User: On its target, a YdhG-like domain-containing protein from Rhodobacterales, this nanobody covers a strand, the end of a helix and the loops that follow them. How does it sit there?

Target: MSDAKTVETDADPRAFVEGVSPSVRAADGLVLLDKFQEWTGWPPRMWGDSIVGFGKYEYNYASGRSGVWPRTGFSPRKANLSIYLMPGVKKYANQLAALGPHKHSVSCLYVTRLARIDLDVLGSIVRASLADMDTIYGPQR

Starting nanobody: DVQLQESGGGLVQAGGSLRLSCAASGSTVSFKIRGWWRQAPGKEREFVARIDDGGSTLLADSVKGRFTISIDSAENTLALQMNRLKPEDTAVYYCFAYADDLYWGQGTQVTVSS

Predicted complex (target, then binder):
Amino acid sequence: MSDAKTVETDADPRAFVEGVSPSVRAADGLVLLDKFQEWTGWPPRMWGDSIVGFGKYEYNYASGRSGVWPRTGFSPRKANLSIYLMPGVKKYANQLAALGPHKHSVSCLYVTRLARIDLDVLGSIVRASLADMDTIYGPQR
Amino acid sequence: DVQLQESGGGLVQAGGSLRLSCAASGSTVSFKIRGWWRQAPGKEREFVARIDDGGSTLLADSVKGRFTISIDSAENTLALQMNRLKPEDTAVYYCFAYADDLYWGQGTQVTVSS
């Protein structure tokens, strides 16, 4: 169904990342796999076909939107790496100014190559987003 | 501009109960999440409870079974019912509300004497 929700699965995140094209995306994805484990302290989990997520939170909004979603994560795409910052990317604008080349939507940060950004800055943004998620949704269970 | 106001704090004997309330005023923002954090003297702040606008709740393990979070939809007030209070529950309790922004109350003191 086109409206099916993305759900957590038992698929192997490392196997998924290793199989991504092009090979530079897979290489960067493997770096993020290790770095997100370091930054979050949580094991990676697959969400749907293409999202590597860390932690989770529950939501049940009066709009009718409900479900479970990762607290943070990344998705290696053909053209870029998508990074999930669920409190909203704009909240980290001061740190983003030091990150290097990027684009973003409301909750996704897009970078083309890790070699072009400061990974320590990215780590600080991910950690800040998790502190904000703890405030809003409570600690990871 | 949203303002949150806590009430219901005070001094209570161990084993007793208190009910905290949090009223929102100013803007007519629809909140997605409302809840409570607390901070005891010399300690980091601690999550207590949250409720989403669909009515789903989460409570910290330390208060589960003793505290209940709820929303009075008629008055649009957030409540925290605190039963079987322990000295370890002594803290300043802060309400929060989240929509696009995160709003905090000024805090209310709860002191549980042995």

Advisor: CDR2 lies along target E58 to A62, the strand and its loop. CDR1, CDR3 and several framework residues gather around target D134 to Y137 in the helix. All structures and outcomes here come from computation, so better and worse reflect predictions, with no binding measured. Each mutant is compared with the baseline, the best design so far.

User: What do I33->R in CDR1 and L58->N in CDR2 do together?

Advisor: This mutant ranks worse. Binder I33 rests against target I136 and Y137, while binder L58 only grazes target Y137 and R141. The mutant cannot be placed reliably. A charge may suit that hydrophobic patch poorly, but either mutation could be responsible.

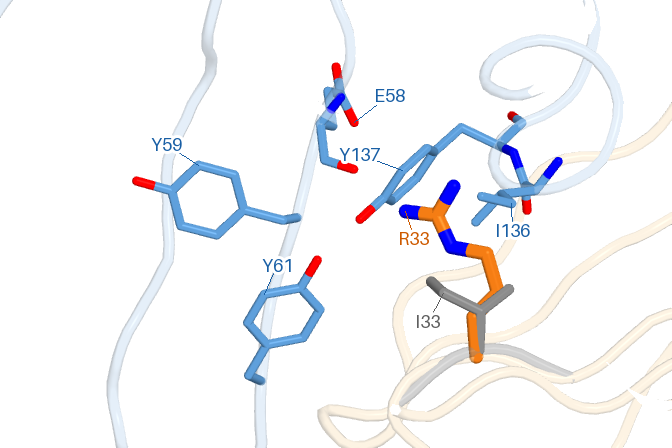
I33->R is laid onto the baseline's pose, with the old side chain gray, the new one orange, and target E58, Y59, Y61, I136 and Y137 blue. In every panel, a dashed line is a polar contact in that particular model; the discussion ignores those that don't recur across predictions.

User: What about D53->E in CDR2 with Y98->K in CDR3?

Advisor: The pair is a predicted loss. Binder D53 touches target Y61 and hydrogen-bonds to the backbone of target A62, and binder Y98 meets target I136. The new contacts are uncertain, and the two effects cannot be separated here.

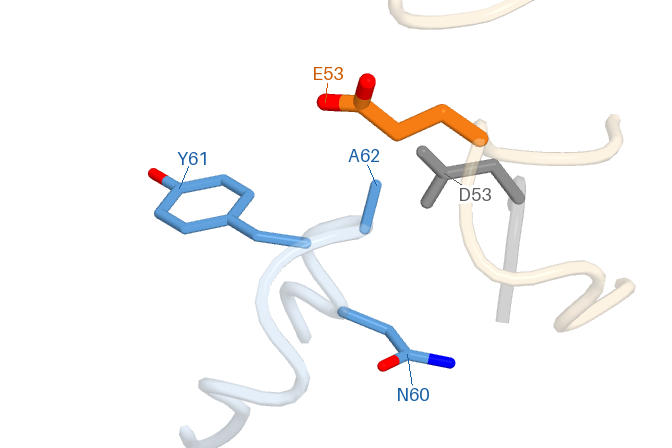
D53->E appears beside target N60, Y61 and A62.

User: And D52->E with S56->L, both in CDR2?

Advisor: Together they are predicted to be harmful. Binder D52 hydrogen-bonds to the backbone of target N60, a residue that binder S56 just brushes. No dependable pose emerges. The longer glutamate might misplace that bond, or leucine might crowd the strand.

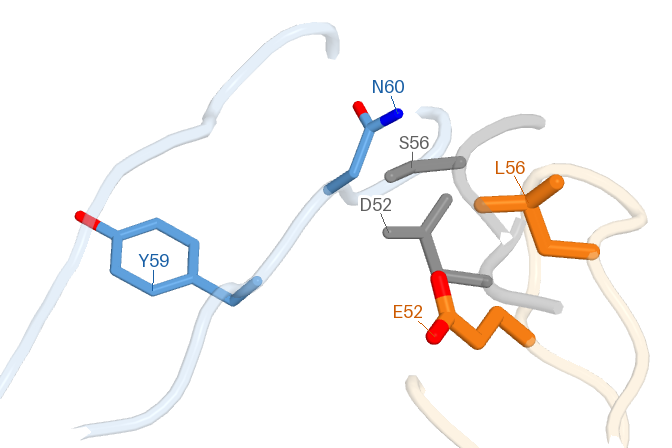
D52->E and S56->L are shown with target Y59 and N60.

User: How does G54->Q in CDR2 fare?

Advisor: It ranks worse. Binder G54 makes a backbone-to-backbone hydrogen bond with target N60. Glutamine may be awkward to fit so near the strand, though the mutant's placement is too uncertain to show this.

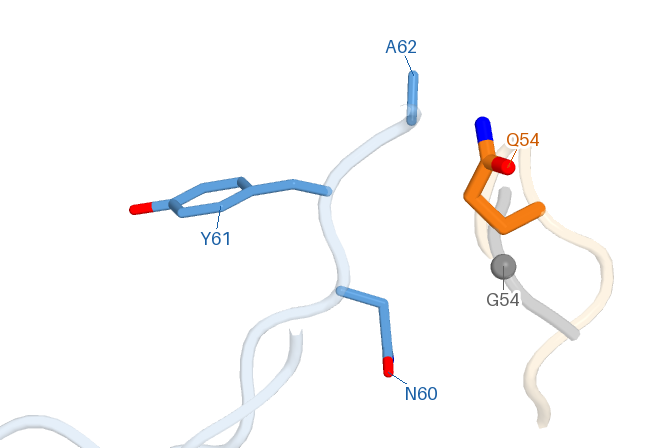
G54->Q is drawn near target N60, Y61 and A62.

User: What happens with R50->S in CDR2?

Advisor: A loss is predicted. Binder R50 lies against target Y137 and hydrogen-bonds to the backbones of target E58 and Y137. Serine is probably too short to do the same, and the complex is no longer modelled with confidence.

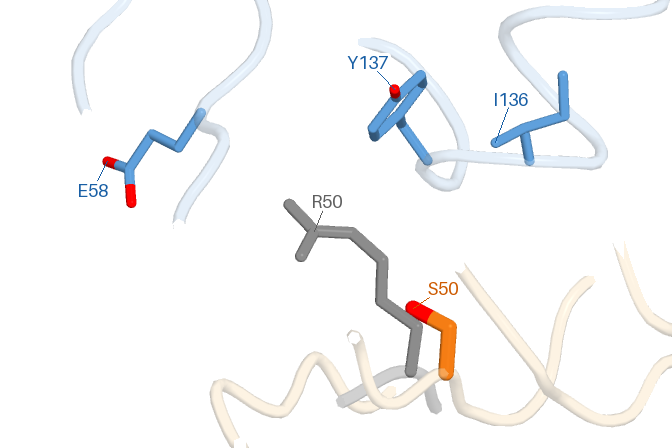
R50->S is shown with target E58, I136 and Y137.

User: Suppose K32->M in CDR1 is paired with R50->L?

Advisor: That combination ranks worse, with no trustworthy pose. Binder K32 touches target Y61 in the baseline. Leucine's side chain cannot supply the hydrogen bonds of binder R50, a plausible cause, although methionine's share is unknown.

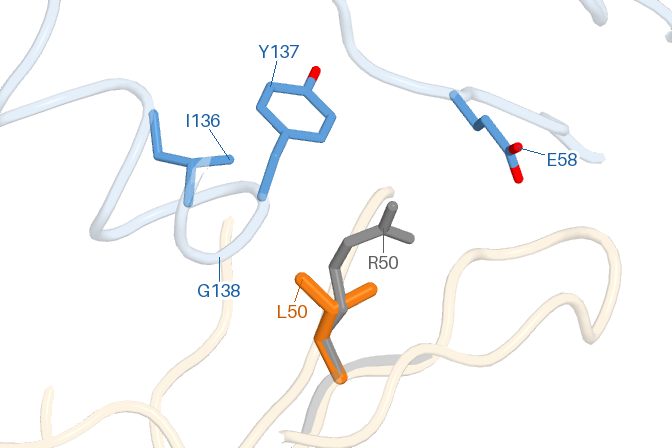
R50->L is laid onto the baseline's pose near target E58, I136, Y137 and G138.

User: What does F96->W in CDR3 do?

Advisor: It is predicted to be harmful. Binder F96 presses against target I136. Tryptophan's position is unresolved, but its larger ring may overfill the space beside the helix.

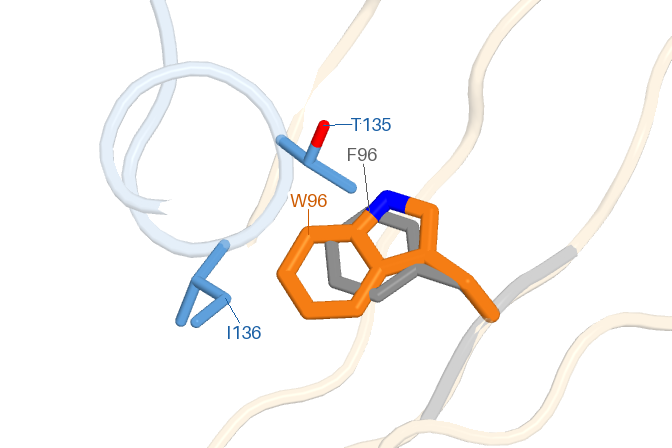
F96->W is overlaid on the baseline's pose beside target T135 and I136.

User: And Y98->K by itself?

Advisor: Alone, it also ranks worse, so it needs no help from D53->E to do harm. The ring of binder Y98 covers target I136, and a flexible, charged lysine is probably a poorer partner for that nonpolar side chain. Its own contacts cannot be assigned.

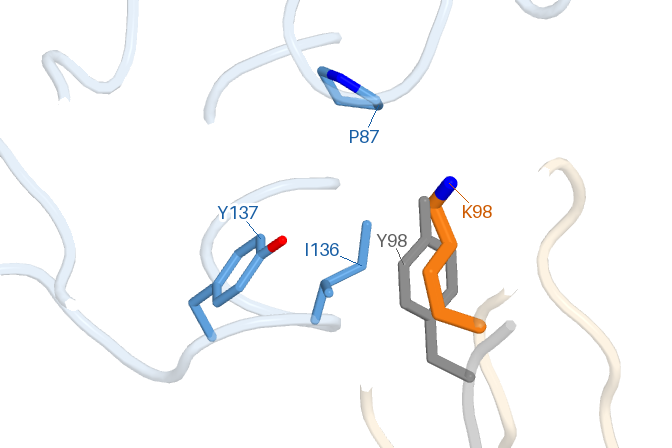
Y98->K appears with target P87, I136 and Y137.

User: How about G54->D?

Advisor: This is predicted to be harmless, ranking about level, and the baseline stays. Binder D54 leans on target N60 in place of glycine's backbone bonding. Binder D52 trades its bond to that residue's backbone for one to its side chain, and binder D53 loses touch with target Y61. Glycine is thus not essential, and aspartate may fit where the longer glutamine does not.

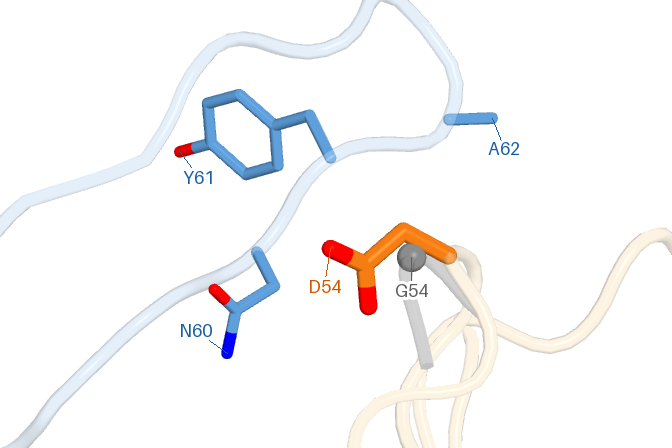
G54->D is shown beside target N60, Y61 and A62.

User: What comes of I33->L?

Advisor: It is a predicted loss. Binder I33's contact with target I136 and Y137 gives way to an uncertain arrangement. Leucine is similarly hydrophobic but branches farther from the backbone, which suggests that shape matters here.

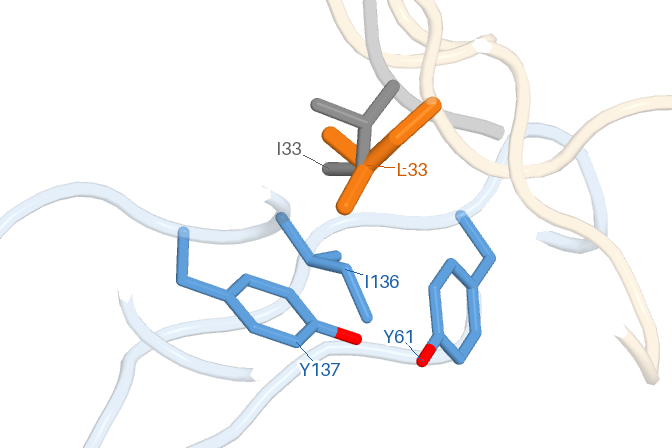
I33->L is drawn with target Y61, I136 and Y137.

User: What about D52->I with D53->F?

Advisor: This mutant ranks better and becomes the baseline. The aspartates' bonds to the backbones of target N60 and A62 disappear. Instead, binder I52 lies against target E58 and Y59, while binder F53 spreads over target N60, Y61 and A62, hydrogen-bonding to N60 through its own backbone. Binder S56 gains a bond to target E58, and binder G54 loses its backbone pairing with target N60.

Nonpolar coverage may suit this aromatic strand, as may less negative charge near target E58. Neither mutation can be credited alone.

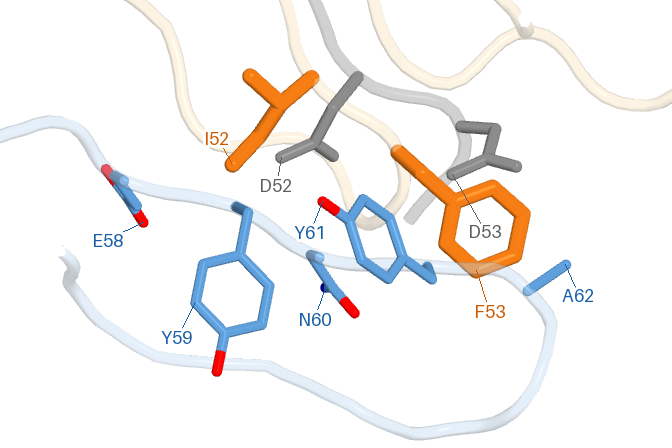
D52->I and D53->F are shown along target E58, Y59, N60, Y61 and A62.

User: How does L58->V do on that baseline?

Advisor: It ranks far worse. Binder L58 now rests against target R141, which the shorter valine may fail to reach. Without a reliable pose, the contacts do not explain so large a drop.

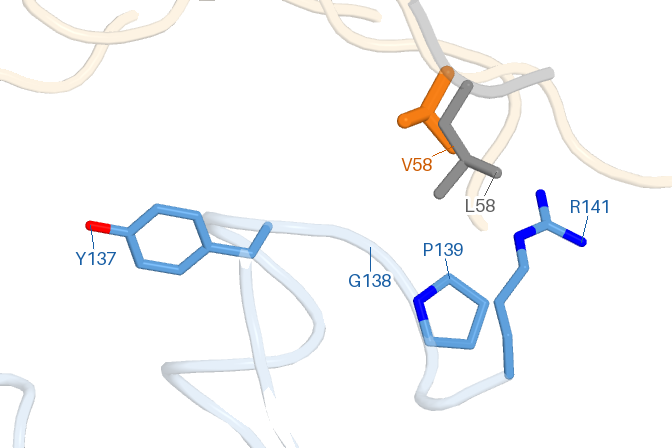
L58->V appears near target Y137, G138, P139 and R141.

User: And K32->R?

Advisor: The predicted loss is large. Binder K32 touches target Y61, whereas the arginine mutant has no settled placement. The charge is unchanged, so the bulkier tip may be the trouble.

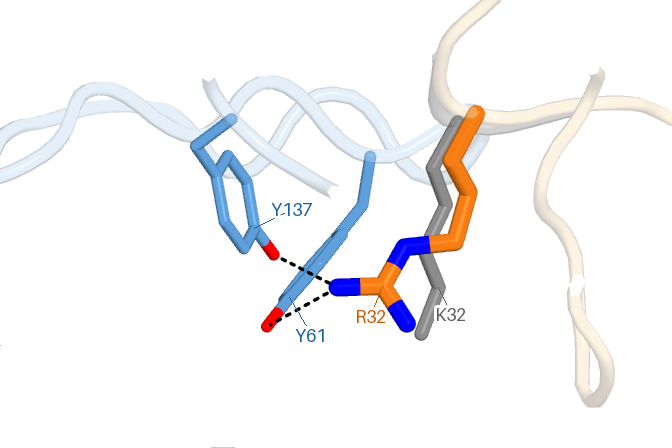
K32->R is drawn with target Y61 and Y137.

User: What does K32->N do?

Advisor: It is predicted to be helpful and joins the baseline. Binder N32 keeps lysine's contact with target Y61, and binder L102 in CDR3 picks up target I136. A compact, neutral side chain may fit better beside the tyrosine, though the local contact does not reveal why.

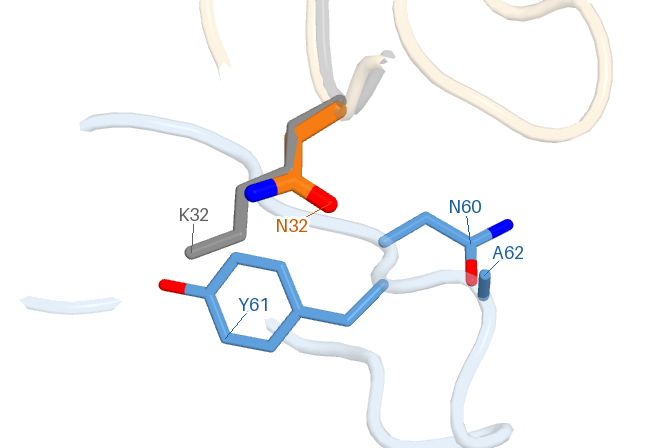
K32->N is shown beside target N60, Y61 and A62.

User: How does I33->V fare?

Advisor: It brings a large predicted gain and is carried forward. Binder V33 meets target I136 and Y137 just as isoleucine does. Elsewhere, binder I52 reaches target Y137 and the backbone of binder D100 in CDR3 hydrogen-bonds to target K91, while binder L102 leaves target I136. Unlike leucine, valine keeps isoleucine's branch near the backbone, and its smaller size may let neighbouring loops settle closer.

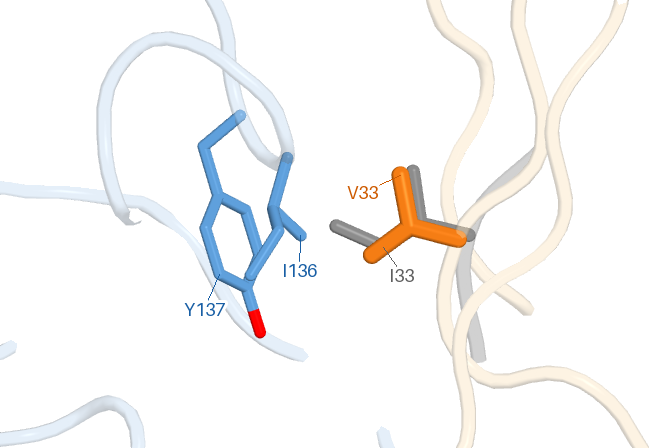
I33->V appears with target I136 and Y137.

User: What about R50->K?

Advisor: That mutant ranks far worse and cannot be positioned with confidence. In this baseline, binder R50 lies against target Y137 and bonds to its backbone. Lysine keeps the charge, so arginine's reach and flat, hydrogen-bonding tip seem to be what count.

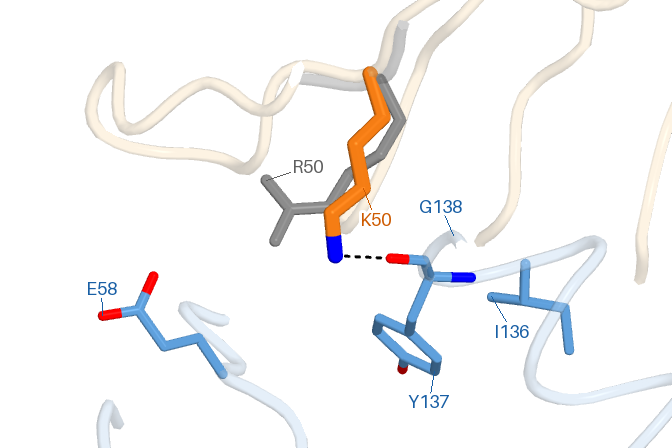
R50->K is drawn near target E58, I136, Y137 and G138.

User: And S56->P?

Advisor: Proline is predicted to be harmful. It touches target E58 but has no hydroxyl to keep serine's hydrogen bond. Binder I52 also loses target Y137, and binder D100 its bond to target K91, although binder L102 regains target I136. The rigid ring may shift how the nanobody sits.

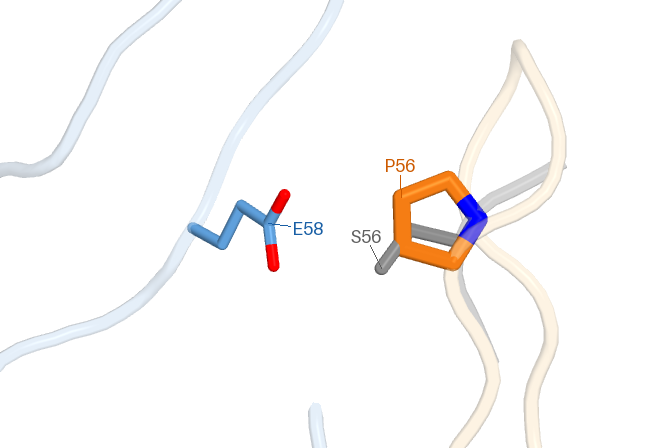
S56->P is shown beside target E58.

User: What happens with R50->H and Y98->D together?

Advisor: They give a large predicted loss, with no credible pose. Histidine may fall short of binder R50's bond to the backbone of target Y137, and aspartate puts a charge where binder Y98 covers target I136. Either or both could be at fault.

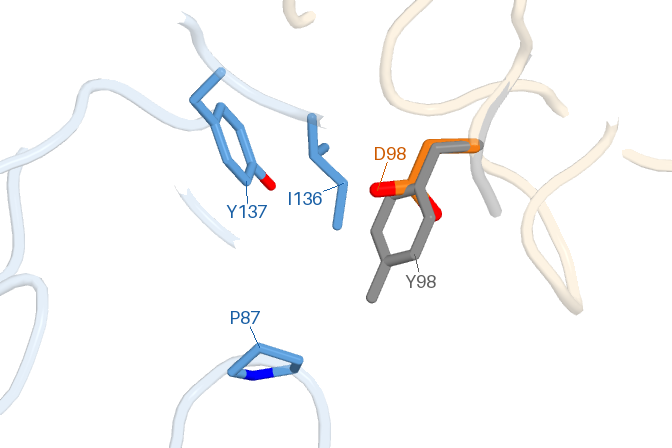
Y98->D is laid onto the baseline's pose near target P87, I136 and Y137.

User: Which design is best overall?

Advisor: The one carrying K32->N, I33->V, D52->I and D53->F. It ranks far better than the start, and its interface is predicted with confidence.

Final nanobody: DVQLQESGGGLVQAGGSLRLSCAASGSTVSFNVRGWWRQAPGKEREFVARIIFGGSTLLADSVKGRFTISIDSAENTLALQMNRLKPEDTAVYYCFAYADDLYWGQGTQVTVSS

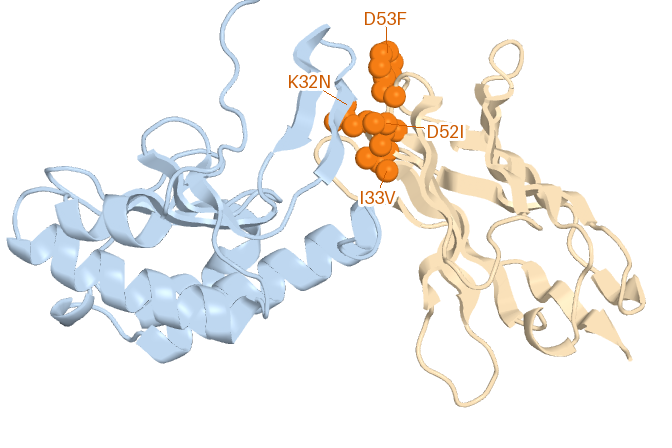
The whole final complex shows the target in pale blue and the binder in pale orange, with side chains that differ from the start as orange spheres.

User: So what does this target want from a binder?

Advisor: The predictions favor closely fitted nonpolar cover for the helix end. Binder V33, F96 and Y98 surround target I136, and binder R50 bonds to the backbone of target Y137. From the framework, binder W37, R45 and W104 meet target T135, and binder F47 covers target G138 and P139, though no mutant tests these.

Along the strand, they favor the hydrophobic binder pair I52 and F53 over two aspartates, a compact, neutral binder N32 beside target Y61, and binder S56's hydroxyl for target E58. Binder position 58 does best as leucine.

They disfavor charged replacements for binder Y98, a larger ring at binder 96, glutamine at binder 54, proline at binder 56 and every tested substitute for binder R50. Even similar side chains are risky, as I33->L, K32->R, R50->K and L58->V show, so length and branching need matching as carefully as charge.